A nanobody against UPF0235 protein GX455_09535

A helical glutamate, set beside a phenylalanine and a threonine, marked the binding site on UPF0235 protein GX455_09535 from Phycisphaerae. The binder was a nanobody, and the target sequence may represent a single domain. All structures and binding outcomes here were computer predictions, and none was measured.

Target: MIRSGSEQSDSPALLTVKVVPGSSRTQVAGKLGDMIKIKIAAPPEKGKANECLIDFLSETLGCRRHDIQLVRGQSQPVKQLQIAGLSLETIRQRLGLPNAD

Starting nanobody: QVQLQQSGGGLVQAGGSLRLSCAASGRTLRYFVIGWFRQAPGKEREFVGGIDWADGTTTYADSVRGRFTISRDDAKATVYLQMNSLKPEDTAVYYCATRPAGITSTSSSYFGIWGQGTQVTVSS

Computed backbone of the complex, before any changes:
Amino acid sequence: MIRSGSEQSDSPALLTVKVVPGSSRTQVAGKLGDMIKIKIAAPPEKGKANECLIDFLSETLGCRRHDIQLVRGQSQPVKQLQIAGLSLETIRQRLGLPNAD
Amino acid sequence: QVQLQQSGGGLVQAGGSLRLSCAASGRTLRYFVIGWFRQAPGKEREFVGGIDWADGTTTYADSVRGRFTISRDDAKATVYLQMNSLKPEDTAVYYCATRPAGITSTSSSYFGIWGQGTQVTVSS
Repeated sequence: MIRSGSEQSDSPALLTVKVVPGSSRTQVAGKLGDMIKIKIAAPPEKGKANECLIDFLSETLGCRRHDIQLVRGQSQPVKQLQIAGLSLETIRQRLGLPNAD
Repeated sequence: QVQLQQSGGGLVQAGGSLRLSCAASGRTLRYFVIGWFRQAPGKEREFVGGIDWADGTTTYADSVRGRFTISRDDAKATVYLQMNSLKPEDTAVYYCATRPAGITSTSSSYFGIWGQGTQVTVSS
């Protein structure tokens, strides 16, 4: 029997990022509270920054593009993504972020 | 998923050389800086140097400038620390570690993934 506490580990992770488009390189640039700041080497228009973000996350996290769903912030700098099959802690670790505050 | 496997340490006489290796597995390295740290007994872990994987830019602590060189081998996903003109003061456990390339600090608190450490002992 699975307890309610363990059910949160079975749900897709909800990752909040702040995207800075128009950068020369795609790279994680830090944390802003619960958000992860990501510079994106793509212009902001016509969904290009979103495509670049999803490609970056797919490559860095080692998951497939269809595992990543942009669920909020399609046209906003602050975006929320659901990522199947990975915990938020694993996502942060694979992005190279430290455990400490 | 990402692991850093270190090798190449040991005992060497003052004035000698050693090369440390840090092999990465499980990811594309182009988004990271790979840094080297060292920790002598009773001291804080200190930054030695680092390399931005994408553009090859290296940085060094003043204490090792001109004596240590960092390089990489893309095909092997491996970073090397060449240590020349070694001094007894270089005796420490050496660690490689990674941080995202967009974070510019050399503080160990910004490095999220660490190798297991390798002992370097420089005798007089």

Numbering runs sequentially along each chain, without an antibody scheme. In the starting model, CDR1 lay against the target helix bearing F56 and E59, with the binder's T28, R30 and Y31 converging on that glutamate. D52 and D55 of CDR2 formed salt bridges with target R25, while CDR3 reached target V28, G30 and G96. Each variant was compared with the best design so far, the template.

1. According to the structural model, T28F/Y31N decreased binding. In CDR1, T28 and Y31 had both hydrogen-bonded to target E59, and Y31 also lay against target T26 and F56. Phenylalanine has no hydroxyl and asparagine no ring, so either could have been costly, but the variant could not be placed reliably.

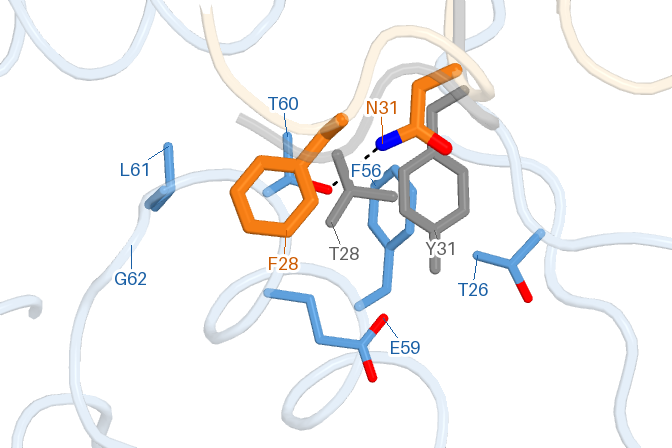
T28F/Y31N near target T26, F56 and E59, with old side chains gray, new ones orange and target residues blue. The close-ups each come from a single predicted structure, whose polar contacts are dashed; the text counts only contacts that most of the models share.

2. Y31I/I103S was predicted to leave the binder holding the target far less tightly. It removed the tyrosine again and put a small polar residue in CDR3 where I103 had rested on target G30. No dependable pose emerged to show which loss mattered.

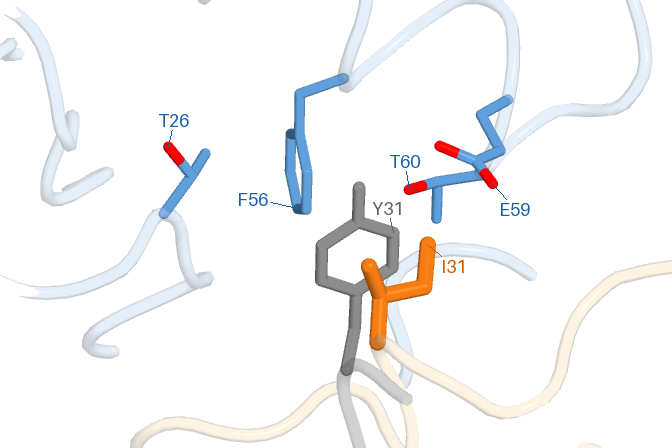
Y31I beside target T26, F56, E59 and T60.

3. In the F32N/G112Y variant, the modelled interaction was greatly weakened. F32 of CDR1 had made a hydrophobic contact with target L95, for which asparagine is poorly suited. G112 of CDR3 had only grazed the target's G96–P98 loop, and the position of the new tyrosine remained uncertain.

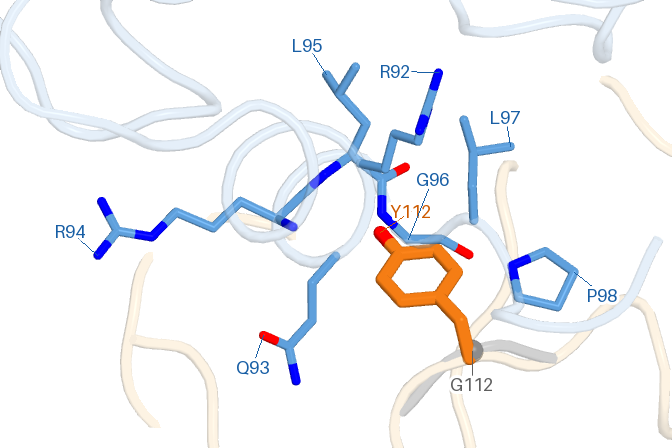
G112Y, overlaid on the template's pose, near target Q93 through P98.

4. The F32N/G112F variant was expected to bind much less strongly, and it too lacked a trustworthy pose. Omitting the hydroxyl at binder position 112 thus rescued nothing. The cause could have been the shared F32N, a bulky ring in place of glycine, or both.

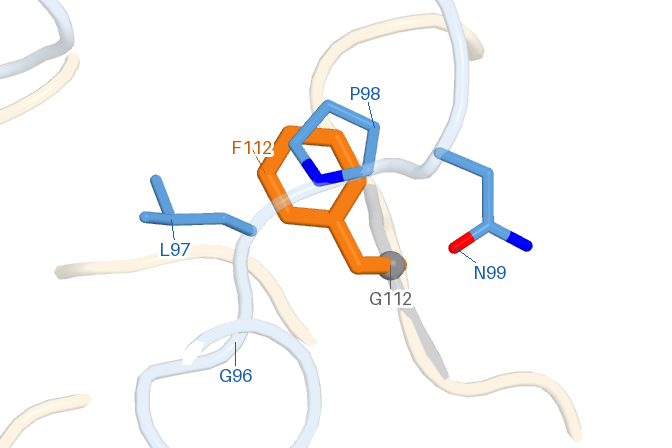
G112F, overlaid on the template's pose, near target G96, L97 and P98.

5. Carrying T28S/G112A, the binder was predicted to attach more firmly. S28 gave up threonine's hydrogen bond and packing with target E59, and the binder's P100 left target V28, but A112 now rested against target Q93. A methyl group may have suited that helix end, although the pair was never separated. This variant became the template.

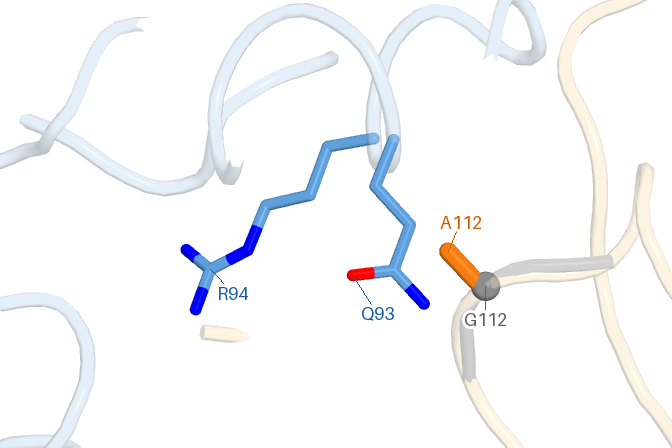
G112A beside target Q93 and R94, with the old binder overlaid on the new pose.

6. For Y31R/Y110F, the model expected binding to fall sharply. R31 kept tyrosine's contacts with target F56 and E59 and added a salt bridge to the latter, but lost target T26. In CDR3, F110 lay on target P98 as Y110 had, and P100 gained target T60. Perhaps a flexible charged chain substituted poorly for a ring, though the missing hydroxyl at 110 could also have counted.

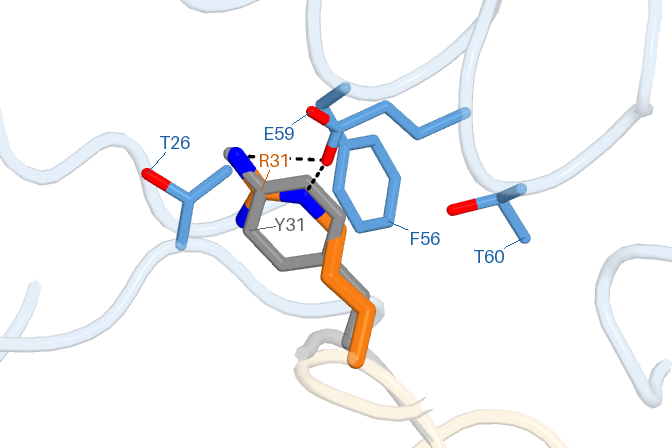
Y31R among target T26, F56, E59 and T60.

7. The structural model indicated that S28R/A54M decreased binding. Both small residues had been peripheral, whereas R28 formed a salt bridge with target E59 and M54, in CDR2, leaned on target R25. The pose shifted, restoring the binder's hydrogen bonds from Y31 to target E59 and from G102 to target V28. P100 traded target L95 for V28, and A112 left target Q93, which may have outweighed the gains.

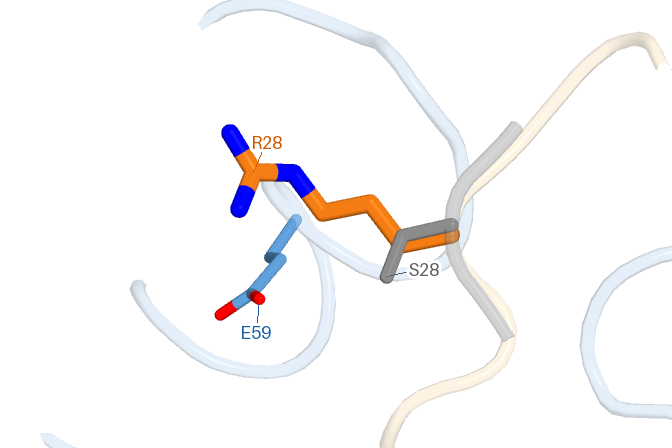
S28R beside target E59, with the old binder overlaid on the new pose.

8. R30G/S109I probably left the binder less tightly bound in the model. Glycine abolished the salt bridge from R30 to target E59 and merely brushed target R25. In CDR3, I109 packed against target P98, which serine had scarcely reached. That hydrophobic gain apparently did not repay the lost charge pair.

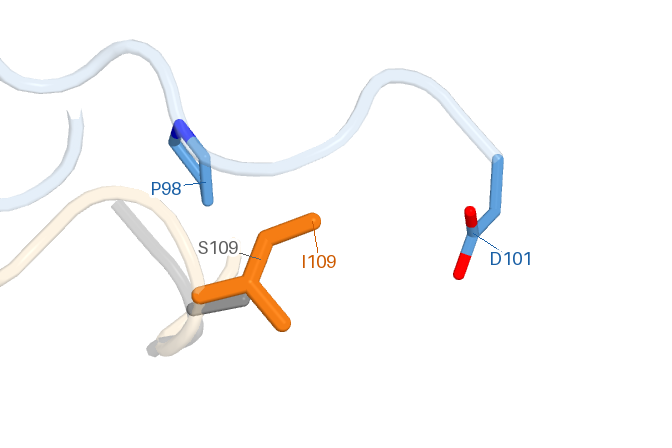
S109I near target P98 and D101.

9. In the I103L/S109E variant, the predicted interaction was strengthened. I103 had only skimmed the target in the template, whereas L103 settled against V28 and A29 of the target strand and L97 of the loop. Leucine branches farther from the backbone, which may have fitted this hydrophobic patch better. The binder's P100 also gained target T60. E109 stayed as marginal to target P98 as serine, making leucine the likelier, though unproven, contributor. This became the new template.

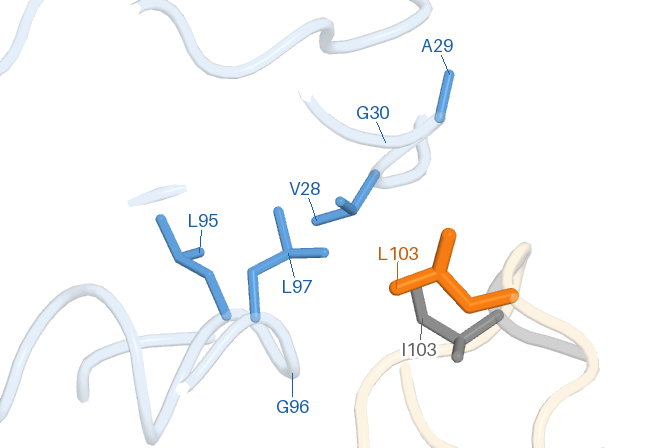
I103L among target V28, A29, G30 and L95 through L97.

10. The P100H/G102S variant was computed to bind far less strongly. In CDR3, P100 had nestled against target T60, R94 and L95, and G102 had passed lightly by target Q27 and V28. Replacing proline and glycine could have reshaped the loop, but no reliable pose was available to confirm it.

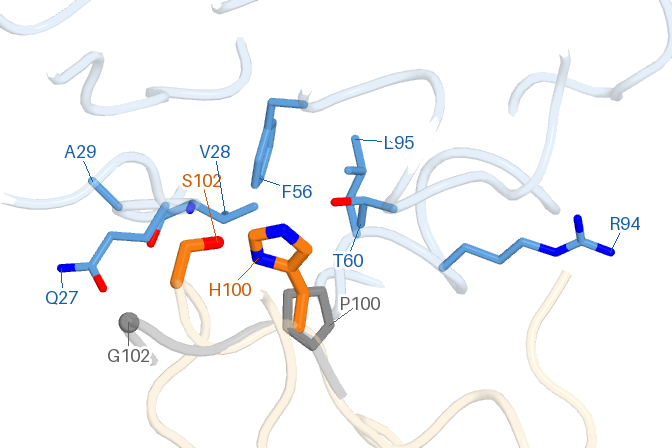
P100H/G102S, overlaid on the template's pose, near target Q27, V28, T60, R94 and L95.

11. With F32I/D55T, the binder was expected to attach much less firmly. F32 had by now been lying on target T60, whereas the shorter isoleucine found no stable contact. Neutral T55 could not maintain aspartate's salt bridge with target R25. Either loss offered a plausible explanation.

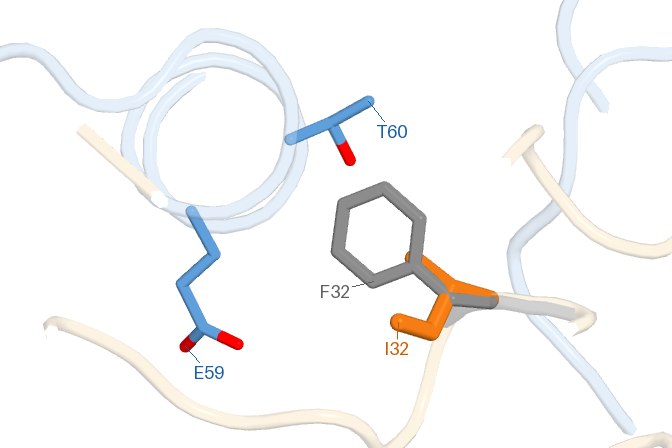
F32I near target E59 and T60.

12. For F32Y/R99A, the model anticipated a steep fall in binding. Tyrosine added a hydroxyl to the ring that had met target T60, while alanine removed the CDR3 arginine that had hydrogen-bonded to the backbone of target G96. The pose was too uncertain to apportion the effect.

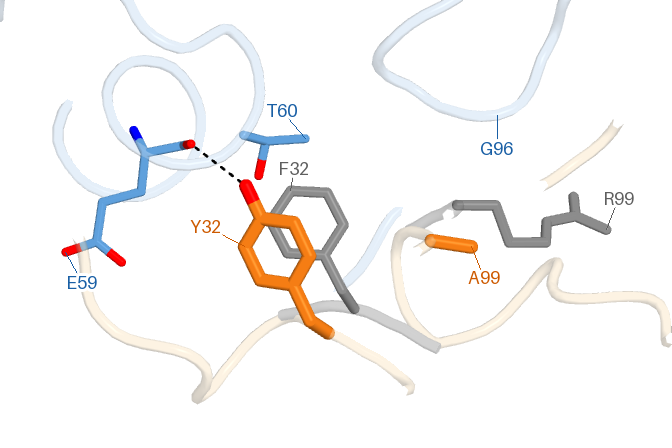
F32Y/R99A near target E59, T60 and G96.

13. According to the model, R27N/P100F greatly decreased binding. R27 of CDR1 had lain against target G62, which the shorter asparagine might not reach. Phenylalanine could have crowded proline's place between the target helices, but without a credible pose this remained conjecture.

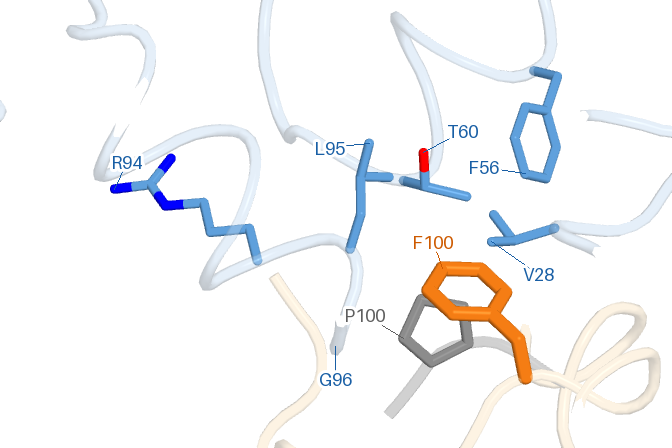
P100F among target V28, F56, T60, R94, L95 and G96.

14. F32Y/P100A was predicted to leave the binder far less tightly bound. Y32 left target T60 to touch target G96 and hydrogen-bond to the backbone of target R94. A100 exchanged proline's contacts for target V28 and G96, including a backbone hydrogen bond with the latter, and the binder's L103 lost target V28. New hydrogen bonds seemingly could not replace the original packing.

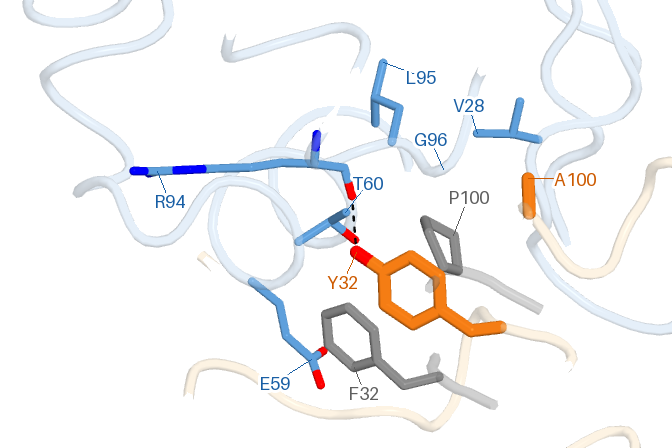
F32Y/P100A near target V28, T60, R94, L95 and G96.

15. In the P100I/I113K variant, the computed interaction was weakened. I100 kept target T60 and L95 and reached F56, but lost R94. The binder's Y31 gained target T60, while its framework Q1 lost a hydrogen bond to target R94 and L103 left target V28. Position 113 in CDR3 made no lasting contact either way. A compact hydrophobic side chain may have partly imitated proline without holding its neighbours in place.

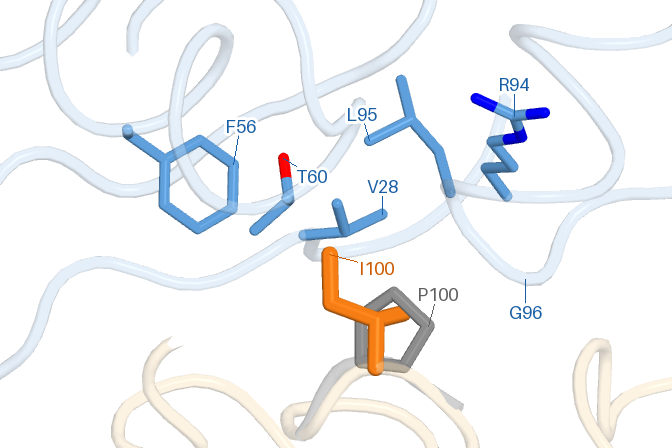
P100I among target V28, F56, T60, R94 and L95.

16. The R27L/Y31I variant was predicted to bind much less strongly. L27 lost arginine's contact with target G62 and only grazed E59. I31 retained target F56 and E59 and added T60, but the binder's P100 moved from target T60 to V28, L103 lost target V28, and Q1 lost its hydrogen bond to target R94. These CDR1 replacements appeared to unsettle the wider interface.

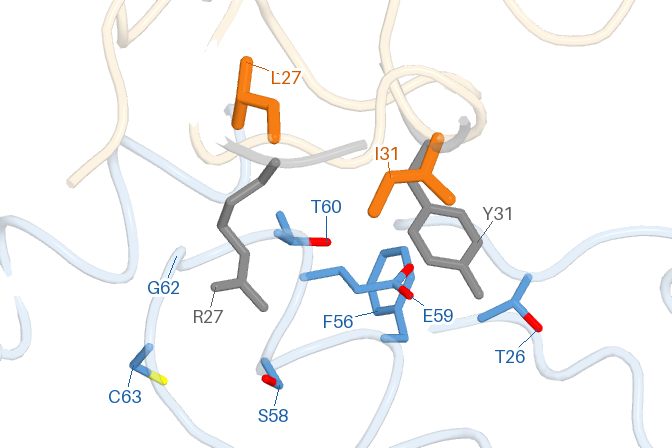
R27L/Y31I near target T26, F56, E59, T60 and G62.

17. Carrying Y31F/G102I, the binder was modelled as attaching far less firmly. Phenylalanine preserved the ring that had met target F56 and E59, dropping only its hydroxyl, while isoleucine added bulk near target Q27 and V28. Crowding there was plausible, but no convincing pose distinguished the two effects.

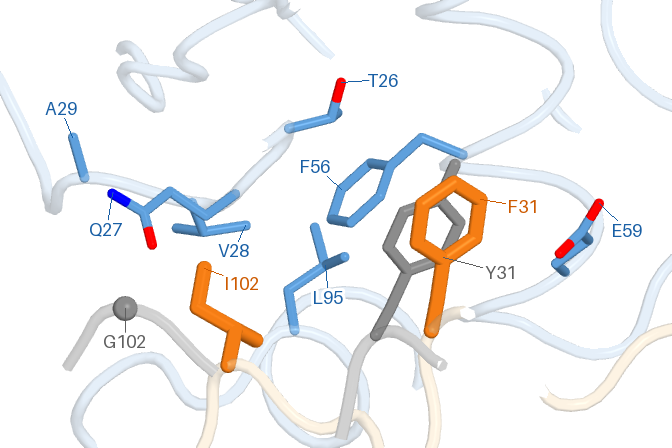
Y31F/G102I near target Q27, V28, F56 and E59.

The best design was variant 9, which carried T28S/I103L/S109E/G112A. It was predicted to bind far better than the starting nanobody, with moderate confidence in its interface. Its A112 ended up against target R94.

Final nanobody: QVQLQQSGGGLVQAGGSLRLSCAASGRSLRYFVIGWFRQAPGKEREFVGGIDWADGTTTYADSVRGRFTISRDDAKATVYLQMNSLKPEDTAVYYCATRPAGLTSTSSEYFAIWGQGTQVTVSS

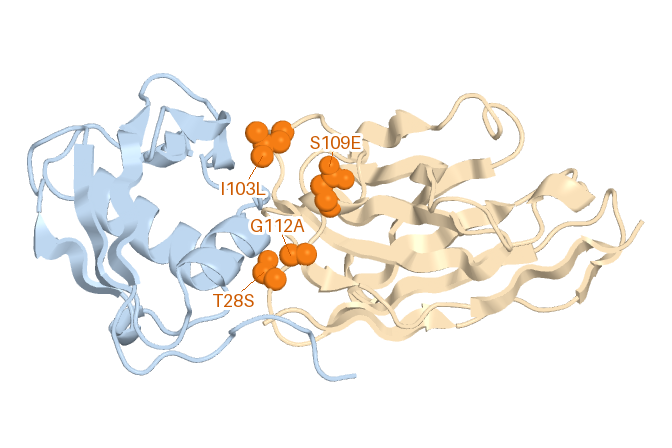
The final complex, with the target pale blue, the binder pale orange and side chains differing from the start as orange spheres.

Since replacements always came in pairs, individual preferences remained inferences. The predictions favored complementary charges, with binder R30 at target E59 and binder D52 and D55 at target R25. They favored aromatic Y31 and F32 against the target's F56–T60 helix, proline at 100 against target T60, R94 and L95, and leucine at 103 on target V28, A29 and L97. The binder's Q1, R27, R99 and Y110 supported these at target R94, G62, G96 and P98, respectively. Small residues were preferred at binder positions 28, 102 and 112. The changes to avoid were bulk at those positions, replacement of Y31, F32 or P100, and new salt bridges or hydrogen bonds gained at the expense of existing packing.